# Shaping a minibinder for a Nonomuraea septum formation-related protein

The target is a septum formation-related domain-containing protein from Nonomuraea.

Target sequence: MIRSSFAALWVLLSLAGCAGQSALPGSSTRAEPTSAAAPQTPSQQSAIPGSQQFHAAELRPGDCVEPLPQTFMVTVVPCDVPHSAEFATTYVLPEGPWPGADMNRLMENGCLPRMRIKESERDAVGLWGLGPAEDDWPRYRTVYCLAVPPDGRKTTGRVVK

Starting minibinder sequence: LITVLLATEDGSYIVARKDGKIFFKDEDGLHTFESLEELKKSPLYEKVKRFLDFNGVDVELLQ

The two are predicted to dock like this:
């Protein structure tokens, strides 16, 4: 008699989470599963003229970076535009077991003495370290040491010598 | 130098430390604590702890 649709019930359960979806008619706010659209959104934050994306291993001291990098793929920008970070140097972590909780201490101990910061800027600069994740260990042991304003504001010009 | 332990990409949330002092930036601005103990007594501790936990940073790294 009734077409009992377990599949329909199954689908309705998903859509029931969208009862507040009443807000969704014809808006892309609900729809775009992040994964479907996600592949091609990086360029809006890197649309600064003269910018280019690099792997952190390709950076040179004094390269200005915007936005603040969360991964080893970074966007270099001209230093006369507002930027969040400046590449200073690298440090290779010692061989051994995965550092775990020691990672930040090791990055500090390696980066701080190696970062060549203009003397007038030393008190205004913080360290932002990009280090290997556990899944990268031990094949990759390089830390990339970036100079940042510790309050997160953007600056122009250079602090790295 | 100050060590920035965690920061969002747009710089709106930051956790940093220097010489035992802790710096936390959120939507209300920059907050400074003289020690981890002072932070733990602050009403901001839960917000800081949540931010650190979501990003896998141990709160003891602030010392």
């Amino acid at each position: 008699m009734i077409r009992s649709s377990f599949a329909a019930l199954w689908v309705l359960l998903s859509l029931a989470g969208c009862a507040g979806q009443s807000a969704l008619p014809g808006s892309s706010t609900r729809a775009e599963p992040t994964s479907a659209a996600a592949p091609q959104t990086p360029s809006q934050q890197s649309a600064i003229p003269g910018s280019q994306q690099f792997h952190a291993a390709e950076l040179r001291p004094g390269d200005c970076v915007e936005p603040l990098p969360q991964t080893f793929m970074v966007t270099v920008v001209p230093c006369d535009v507002p930027h969040s970070a400046e590449f200073a140097t690298t440090y290779v972590l010692p061989e051994g077991p995965w550092p775990g909780a020691d990672m930040n201490r090791l990055m500090e101990n390696g980066c701080l003495p190696r970062m060549r910061i203009k003397e007038s800027e030393r008190d205004a600069v913080g360290l932002w370290g990009l280090g290997p994740a556990e899944d990268d260990w031990p094949r990759y042991r390089t830390v990339y040491c970036l100079a940042v304003p510790p309050d997160g504001r953007k600056t122009t010009g250079r602090v790295v010598k | 130098l100050i060590t920035v332990l965690l920061a969002t990409e747009d710089g709106s949330y930051i956790v940093a430390r220097k010489d035992g002092k802790i710096f936390f930036k959120d939507e209300d601005g920059l907050h400074t604590f003289e020690s981890l103990e002072e932070l733990k007594k602050s009403p901001l501790y839960e917000k800081v702890k949540r931010f650190l936990d979501f990003n896998g940073v141990d709160v003891e790294l602030l010392q």

Every structure here, and the effect of every sequence change, comes from computational prediction rather than measurement.

## The loop after the binder's first strand

What does E9→Q do to the starting design? The modelled interface is essentially unchanged, so the starting design remains the current lead. In this binder loop, both side chains rest against target P67. Glutamine adds a hydrogen bond to the backbone of target L68, but that brings no clear advantage.

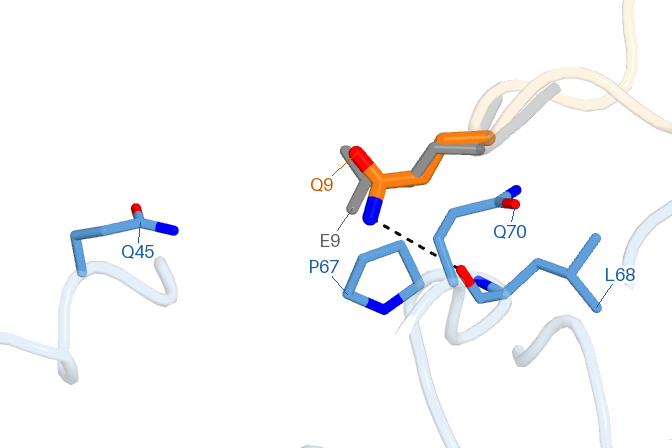
E9→Q, with the old side chain in gray, the new one in orange, and target Q45, P67, L68 and Q70 in blue. The close-ups each come from a single predicted structure, whose polar contacts are dashed; the text goes by what most predictions agree on, which may be fewer bonds.

How about G11→Q in the same loop? Predicted affinity increases sharply, and this variant becomes the current lead. Glycine only grazes target G152, whereas glutamine lies against target L68 and G152 and hydrogen-bonds to S84. The binder also shifts, bringing its L1 against target R122 and its E9 against target Q70. A side chain with reach and a polar tip plausibly anchors the loop.

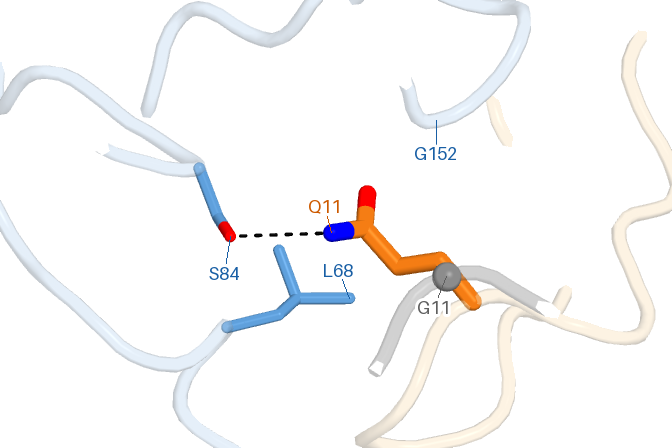
G11→Q beside target L68, S84 and G152.

## The first strand and its surroundings

What follows from L1→K + L5→F? The pair is strongly disfavored by the calculation. In the current lead, binder L1 sits among target L112, M115, R122 and V125, while L5, on the first strand, meets target N104. The variant cannot be placed reliably. Lysine may suit that largely hydrophobic patch poorly, or phenylalanine may crowd N104, but their effects cannot be separated.

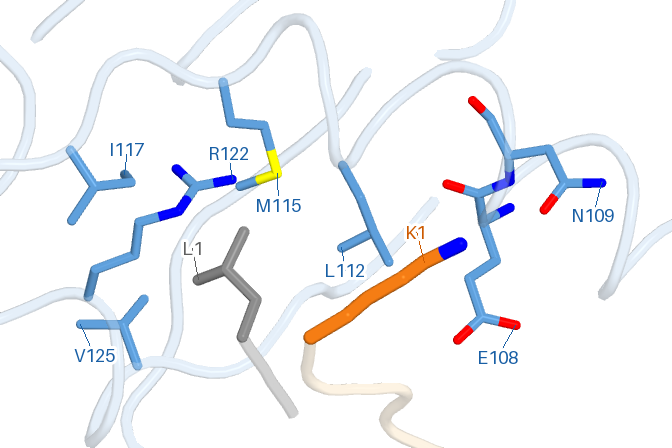
L1→K overlaid on the current lead's pose, near target L112, M115, R122 and V125.

How does Q11→F compare? The modelled interface deteriorates badly. Binder Q11 combines contact with target L68 and G152 with a hydrogen bond to S84, and the phenylalanine variant has no dependable pose. Its ring is bulkier and cannot supply that bond, and either difference could matter.

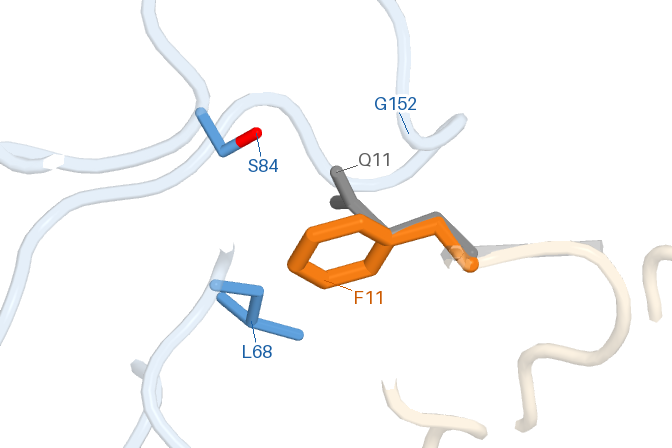
Q11→F superimposed on the current lead's pose, with target L68, S84 and G152.

What happens with A7→L + K25→M? Predicted affinity decreases steeply. Binder A7, on the first strand, nestles against target W128 and bonds through its backbone to Q70. Binder K25, on the third strand, donates a hydrogen bond to the backbone of target D151. The variant's placement is uncertain, though leucine could be too large and methionine lacks lysine's donor group.

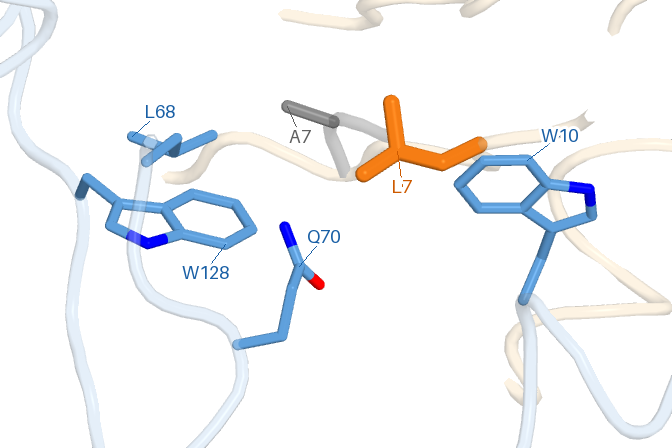
A7→L laid onto the current lead's pose, near target L68, Q70 and W128.

What is the effect of N55→F, in the binder's second helix? This step is computed to be unfavorable. Neither residue keeps a consistent contact with the target, so the contacts do not explain the loss.

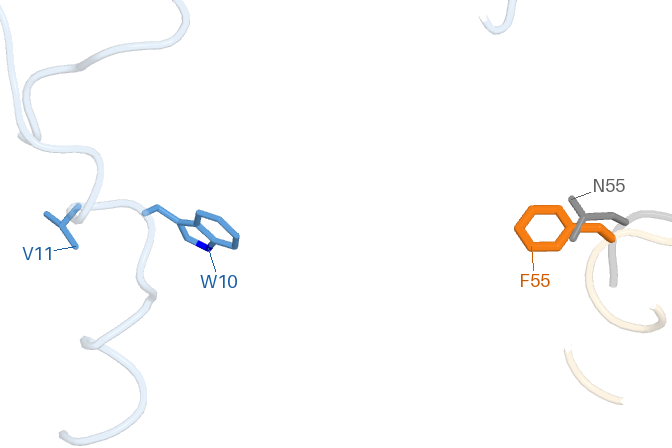
N55→F with target W10 and V11.

Back on the first strand, how does T3→Y fare? It is heavily disfavored by the calculation. Binder T3 both touches and hydrogen-bonds to target E108, while the tyrosine variant finds no convincing position. Tyrosine keeps a hydroxyl but carries it much farther from the backbone, on a ring that may not fit here.

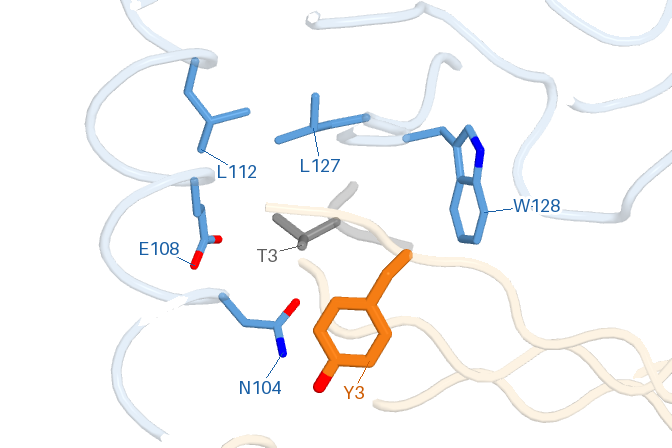
T3→Y overlaid on the current lead's pose, with target E108, L112, L127 and W128.

## The loop and the neighboring strands

What comes of E9→L + K25→N? The modelled interface deteriorates severely. In the current lead, binder E9 lies against target P67 and Q70, and binder K25 reaches the backbone of target D151. The new contacts are unresolved. Asparagine may be too short for that reach, although the loss of polarity at position 9 could also contribute.

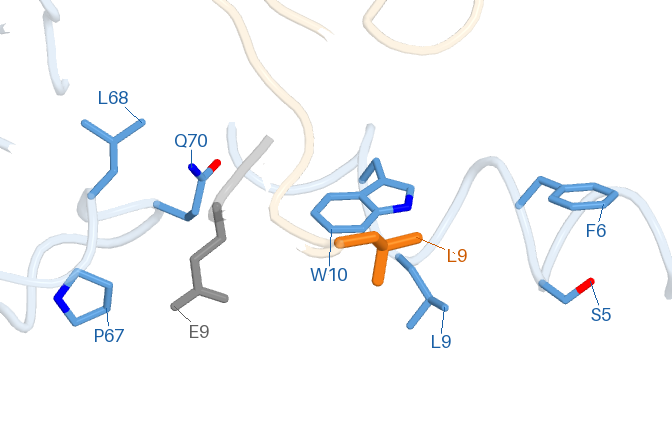
E9→L superimposed on the current lead's pose, near target P67, L68 and Q70.

And Q11→N + E60→I? Predicted affinity decreases greatly. Binder E60 is a loop residue without a lasting target contact, and the variant has no trustworthy pose. Asparagine retains the amide of Q11 but is a methylene shorter, so it may fail to reach target S84. The accompanying change leaves that explanation open.

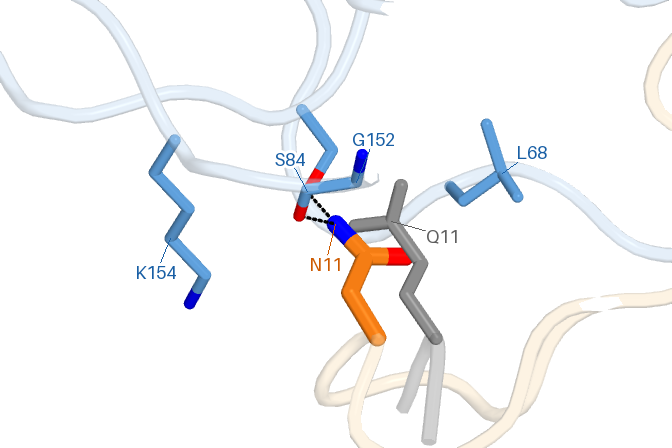
Q11→N with target L68, S84, G152 and K154.

Where does D10→L + I14→F take the design? The combination is computed to be very unfavorable. Binder D10, in the loop, only brushes target W10, while binder I14, on the second strand, leans on target D151. With the variant's position in doubt, altered loop behavior and crowding by the new ring both remain possible causes.

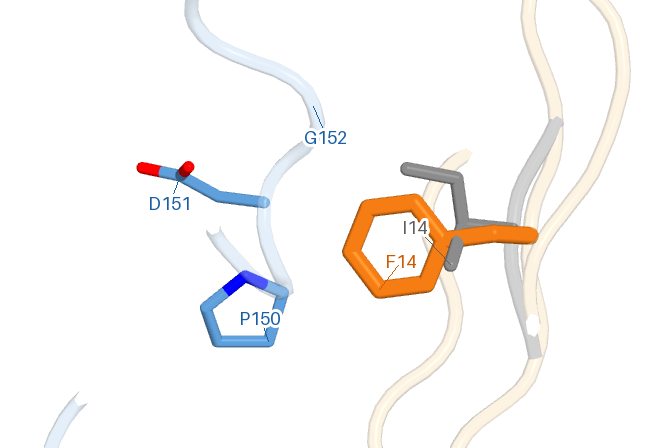
I14→F laid onto the current lead's pose, beside target P150, D151 and G152.

What does T3→W do on the first strand? Predicted affinity falls a long way. The current lead has binder T3 bonded to target E108, whereas this variant has no reliable placement. Together with the tyrosine result, this suggests that a large aromatic is a poor substitute for the small polar side chain.

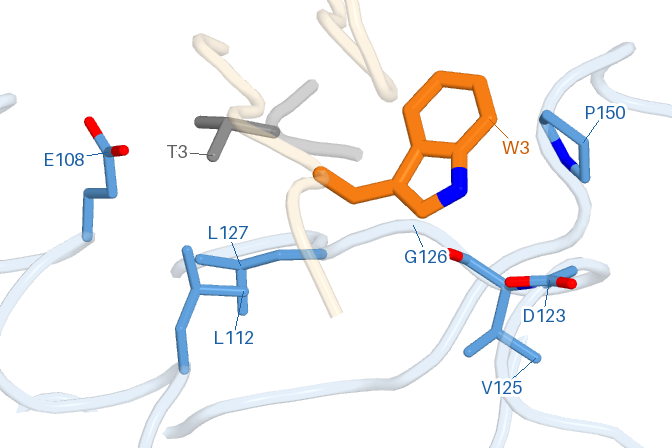
T3→W with target E108, L112, V125 and L127.

How does the design respond to L30→R + F54→Y? The modelled interface deteriorates. Binder L30, on the fourth strand, has no regular target partner, but arginine reaches target D151 and forms a salt bridge. Binder position 54, in the second helix, makes no sustained contact either way. The contacts leave the decline unexplained, and show that a new salt bridge need not mean a better design.

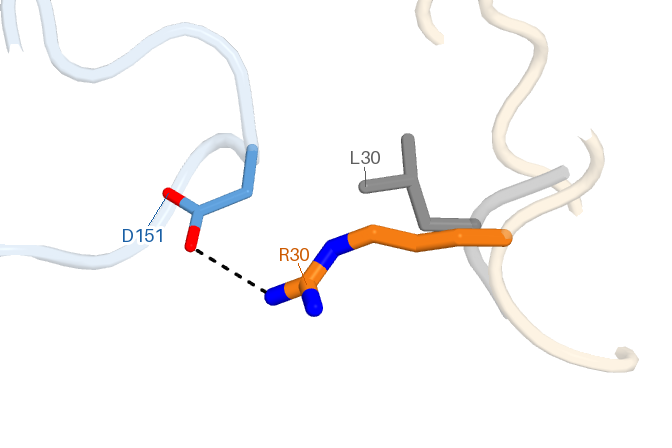
L30→R beside target D151.

## The binder's ends and the strand pairing

What about T3→R + L61→Y? This step is strongly disfavored by the calculation. In the current lead, binder T3 bonds to target E108, and binder L61, in the C-terminal loop, rests on target N104. Arginine could in principle pair with E108, yet no credible pose emerges. That fits a size limit at position 3, though the tyrosine may share responsibility.

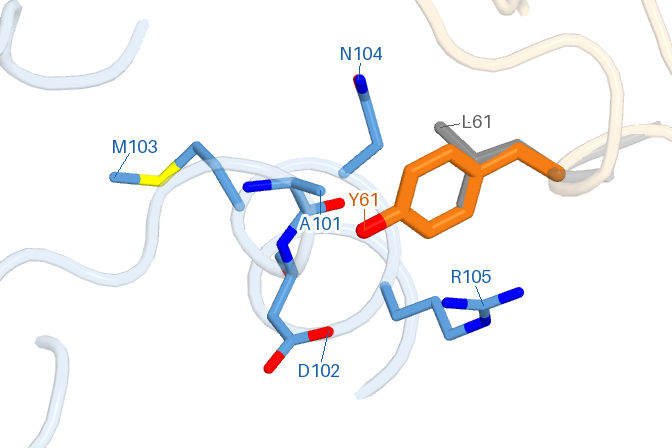
L61→Y overlaid on the current lead's pose, near target A101, N104 and R105.

How does A7→Y fare alone? It is computed to be highly unfavorable. Alanine's methyl group fits against target W128 while its backbone bonds to target Q70, but the tyrosine variant cannot be positioned with confidence. As with the earlier pair containing leucine here, lack of room is a reasonable inference.

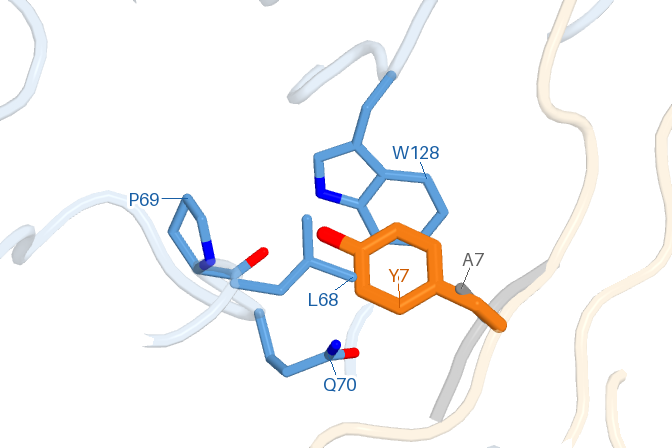
A7→Y superimposed on the current lead's pose, with target L68, P69, Q70 and W128.

What results from E9→Q + L61→E? The modelled interface improves, and both changes join Q11 in the current lead. Binder Q9 keeps the contacts with target P67 and Q70, while binder E61 replaces leucine's simple contact with target N104 by a hydrogen bond. A carboxylate is a natural partner for that amide. E9→Q alone made little difference, which points toward position 61, although that comparison was made before Q11 was present.

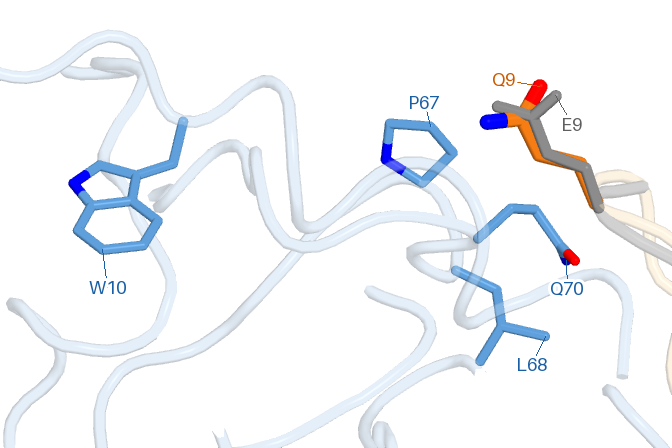
E9→Q with target W10, P67, L68 and Q70.

What do I2→P + V4→I bring? Predicted affinity increases, and the pair is carried into the current lead. Binder I2 touches target P150 and makes backbone hydrogen bonds with V125 and L127. Proline keeps the L127 bond, loses the V125 bond and settles against target G126. At binder position 4, isoleucine preserves valine's backbone bond to target L127 and its contacts with L127 and W128, while extending to V148 and P150.

Elsewhere, binder I14 moves from target D151 to P150, binder K25 and L30 come to rest on D151, and binder L1 leaves target L112 and R122. Proline may stiffen the N-terminus and isoleucine may fill hydrophobic space, but neither can be credited alone.

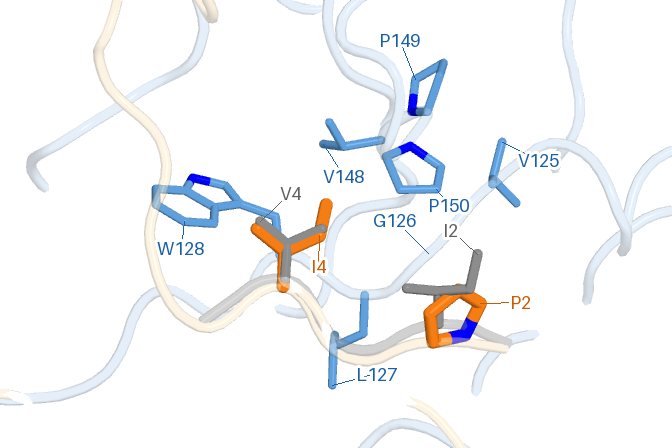
I2→P + V4→I alongside target G126, L127, W128, V148 and P150.

## The second helix and the N-terminus

What difference does F54→E make? Predicted affinity holds about level, and the current lead keeps F54. Neither side chain at this helix position engages the target consistently, which fits the indifference to such a large chemical change.

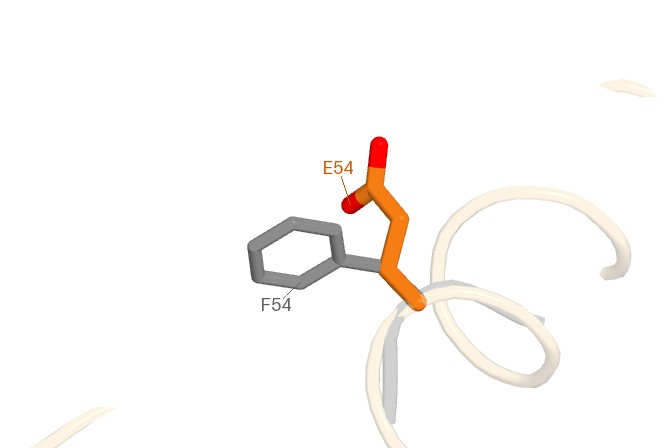
F54→E, with no target residue close enough to be drawn.

How does L1→W + L6→Y turn out? The modelled interface deteriorates sharply. Binder L1 touches target M115, V125 and G126. Tryptophan spreads across target L112, M115, I117, R122 and V125 and hydrogen-bonds to the R122 backbone. Binder position 6, on the first strand, only skims target W128 with either side chain.

Binder P2 gains contact with target P150, and binder K25 bonds to the backbone of target D151. However, binder T3 loses its packing against target E108, and binder I4 and I14 both leave P150. The larger residues may pull the strand out of its preferred seat, though this step cannot show which is responsible.

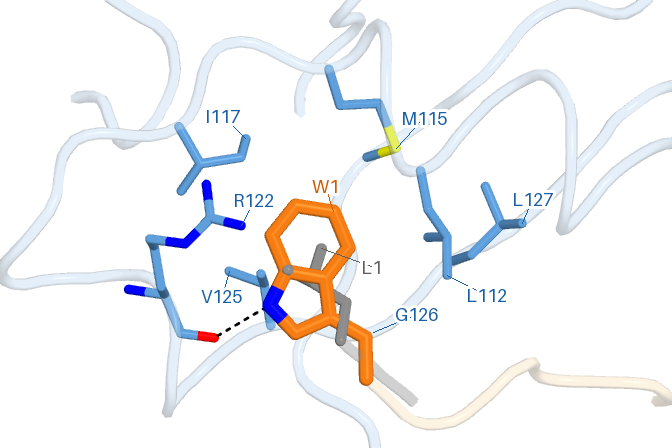
L1→W among target L112, M115, I117, R122 and V125.

## The whole interface

The best design in the series carries I2→P + V4→I + E9→Q + G11→Q + L61→E. It is strongly favored over the starting design by the calculation, and its interface is predicted with confidence.

Final minibinder sequence: LPTILLATQDQSYIVARKDGKIFFKDEDGLHTFESLEELKKSPLYEKVKRFLDFNGVDVEELQ

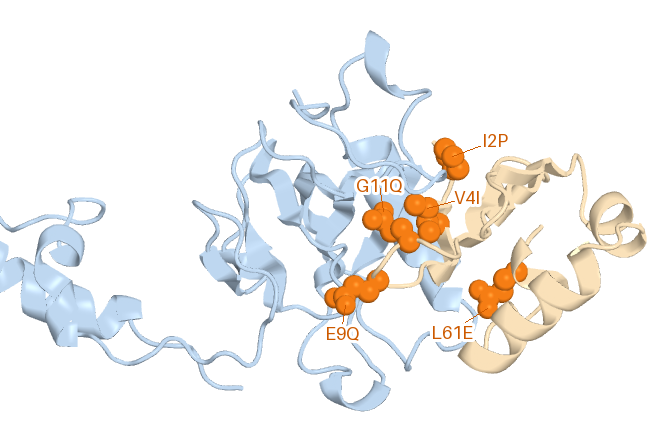
The final complex, with the target in pale blue, the binder in pale orange and the side chains that differ from the start as orange spheres.

The predictions favor a binder whose backbone pairs with target L127 through positions 2 and 4. Proline and isoleucine do well there together, with the isoleucine covering target L127, W128, V148 and P150. Along the same stretch, the favored design has leucine at position 1 against target M115 and V125, a small hydrogen-bonding threonine at 3 for target E108, leucine at 5 against target N104, and a compact alanine at 7 beside target W128.

The clearest individual gain is glutamine at binder position 11, whose length and amide appear to suit target L68 and S84. Supporting contacts come from binder Q9 against target P67 and Q70, binder I14 against target P150, and binder K25 and L30 beside target D151. Binder R17 forms a salt bridge with target E108, and binder E61 offers a hydrogen-bond acceptor to target N104.

The predictions disfavor aromatic side chains at binder positions 3, 7 and 11, as well as phenylalanine at 55, away from the main contacts. They also caution against adding contacts for their own sake: variants with a new salt bridge or a broader hydrophobic footprint can still have lower predicted affinity.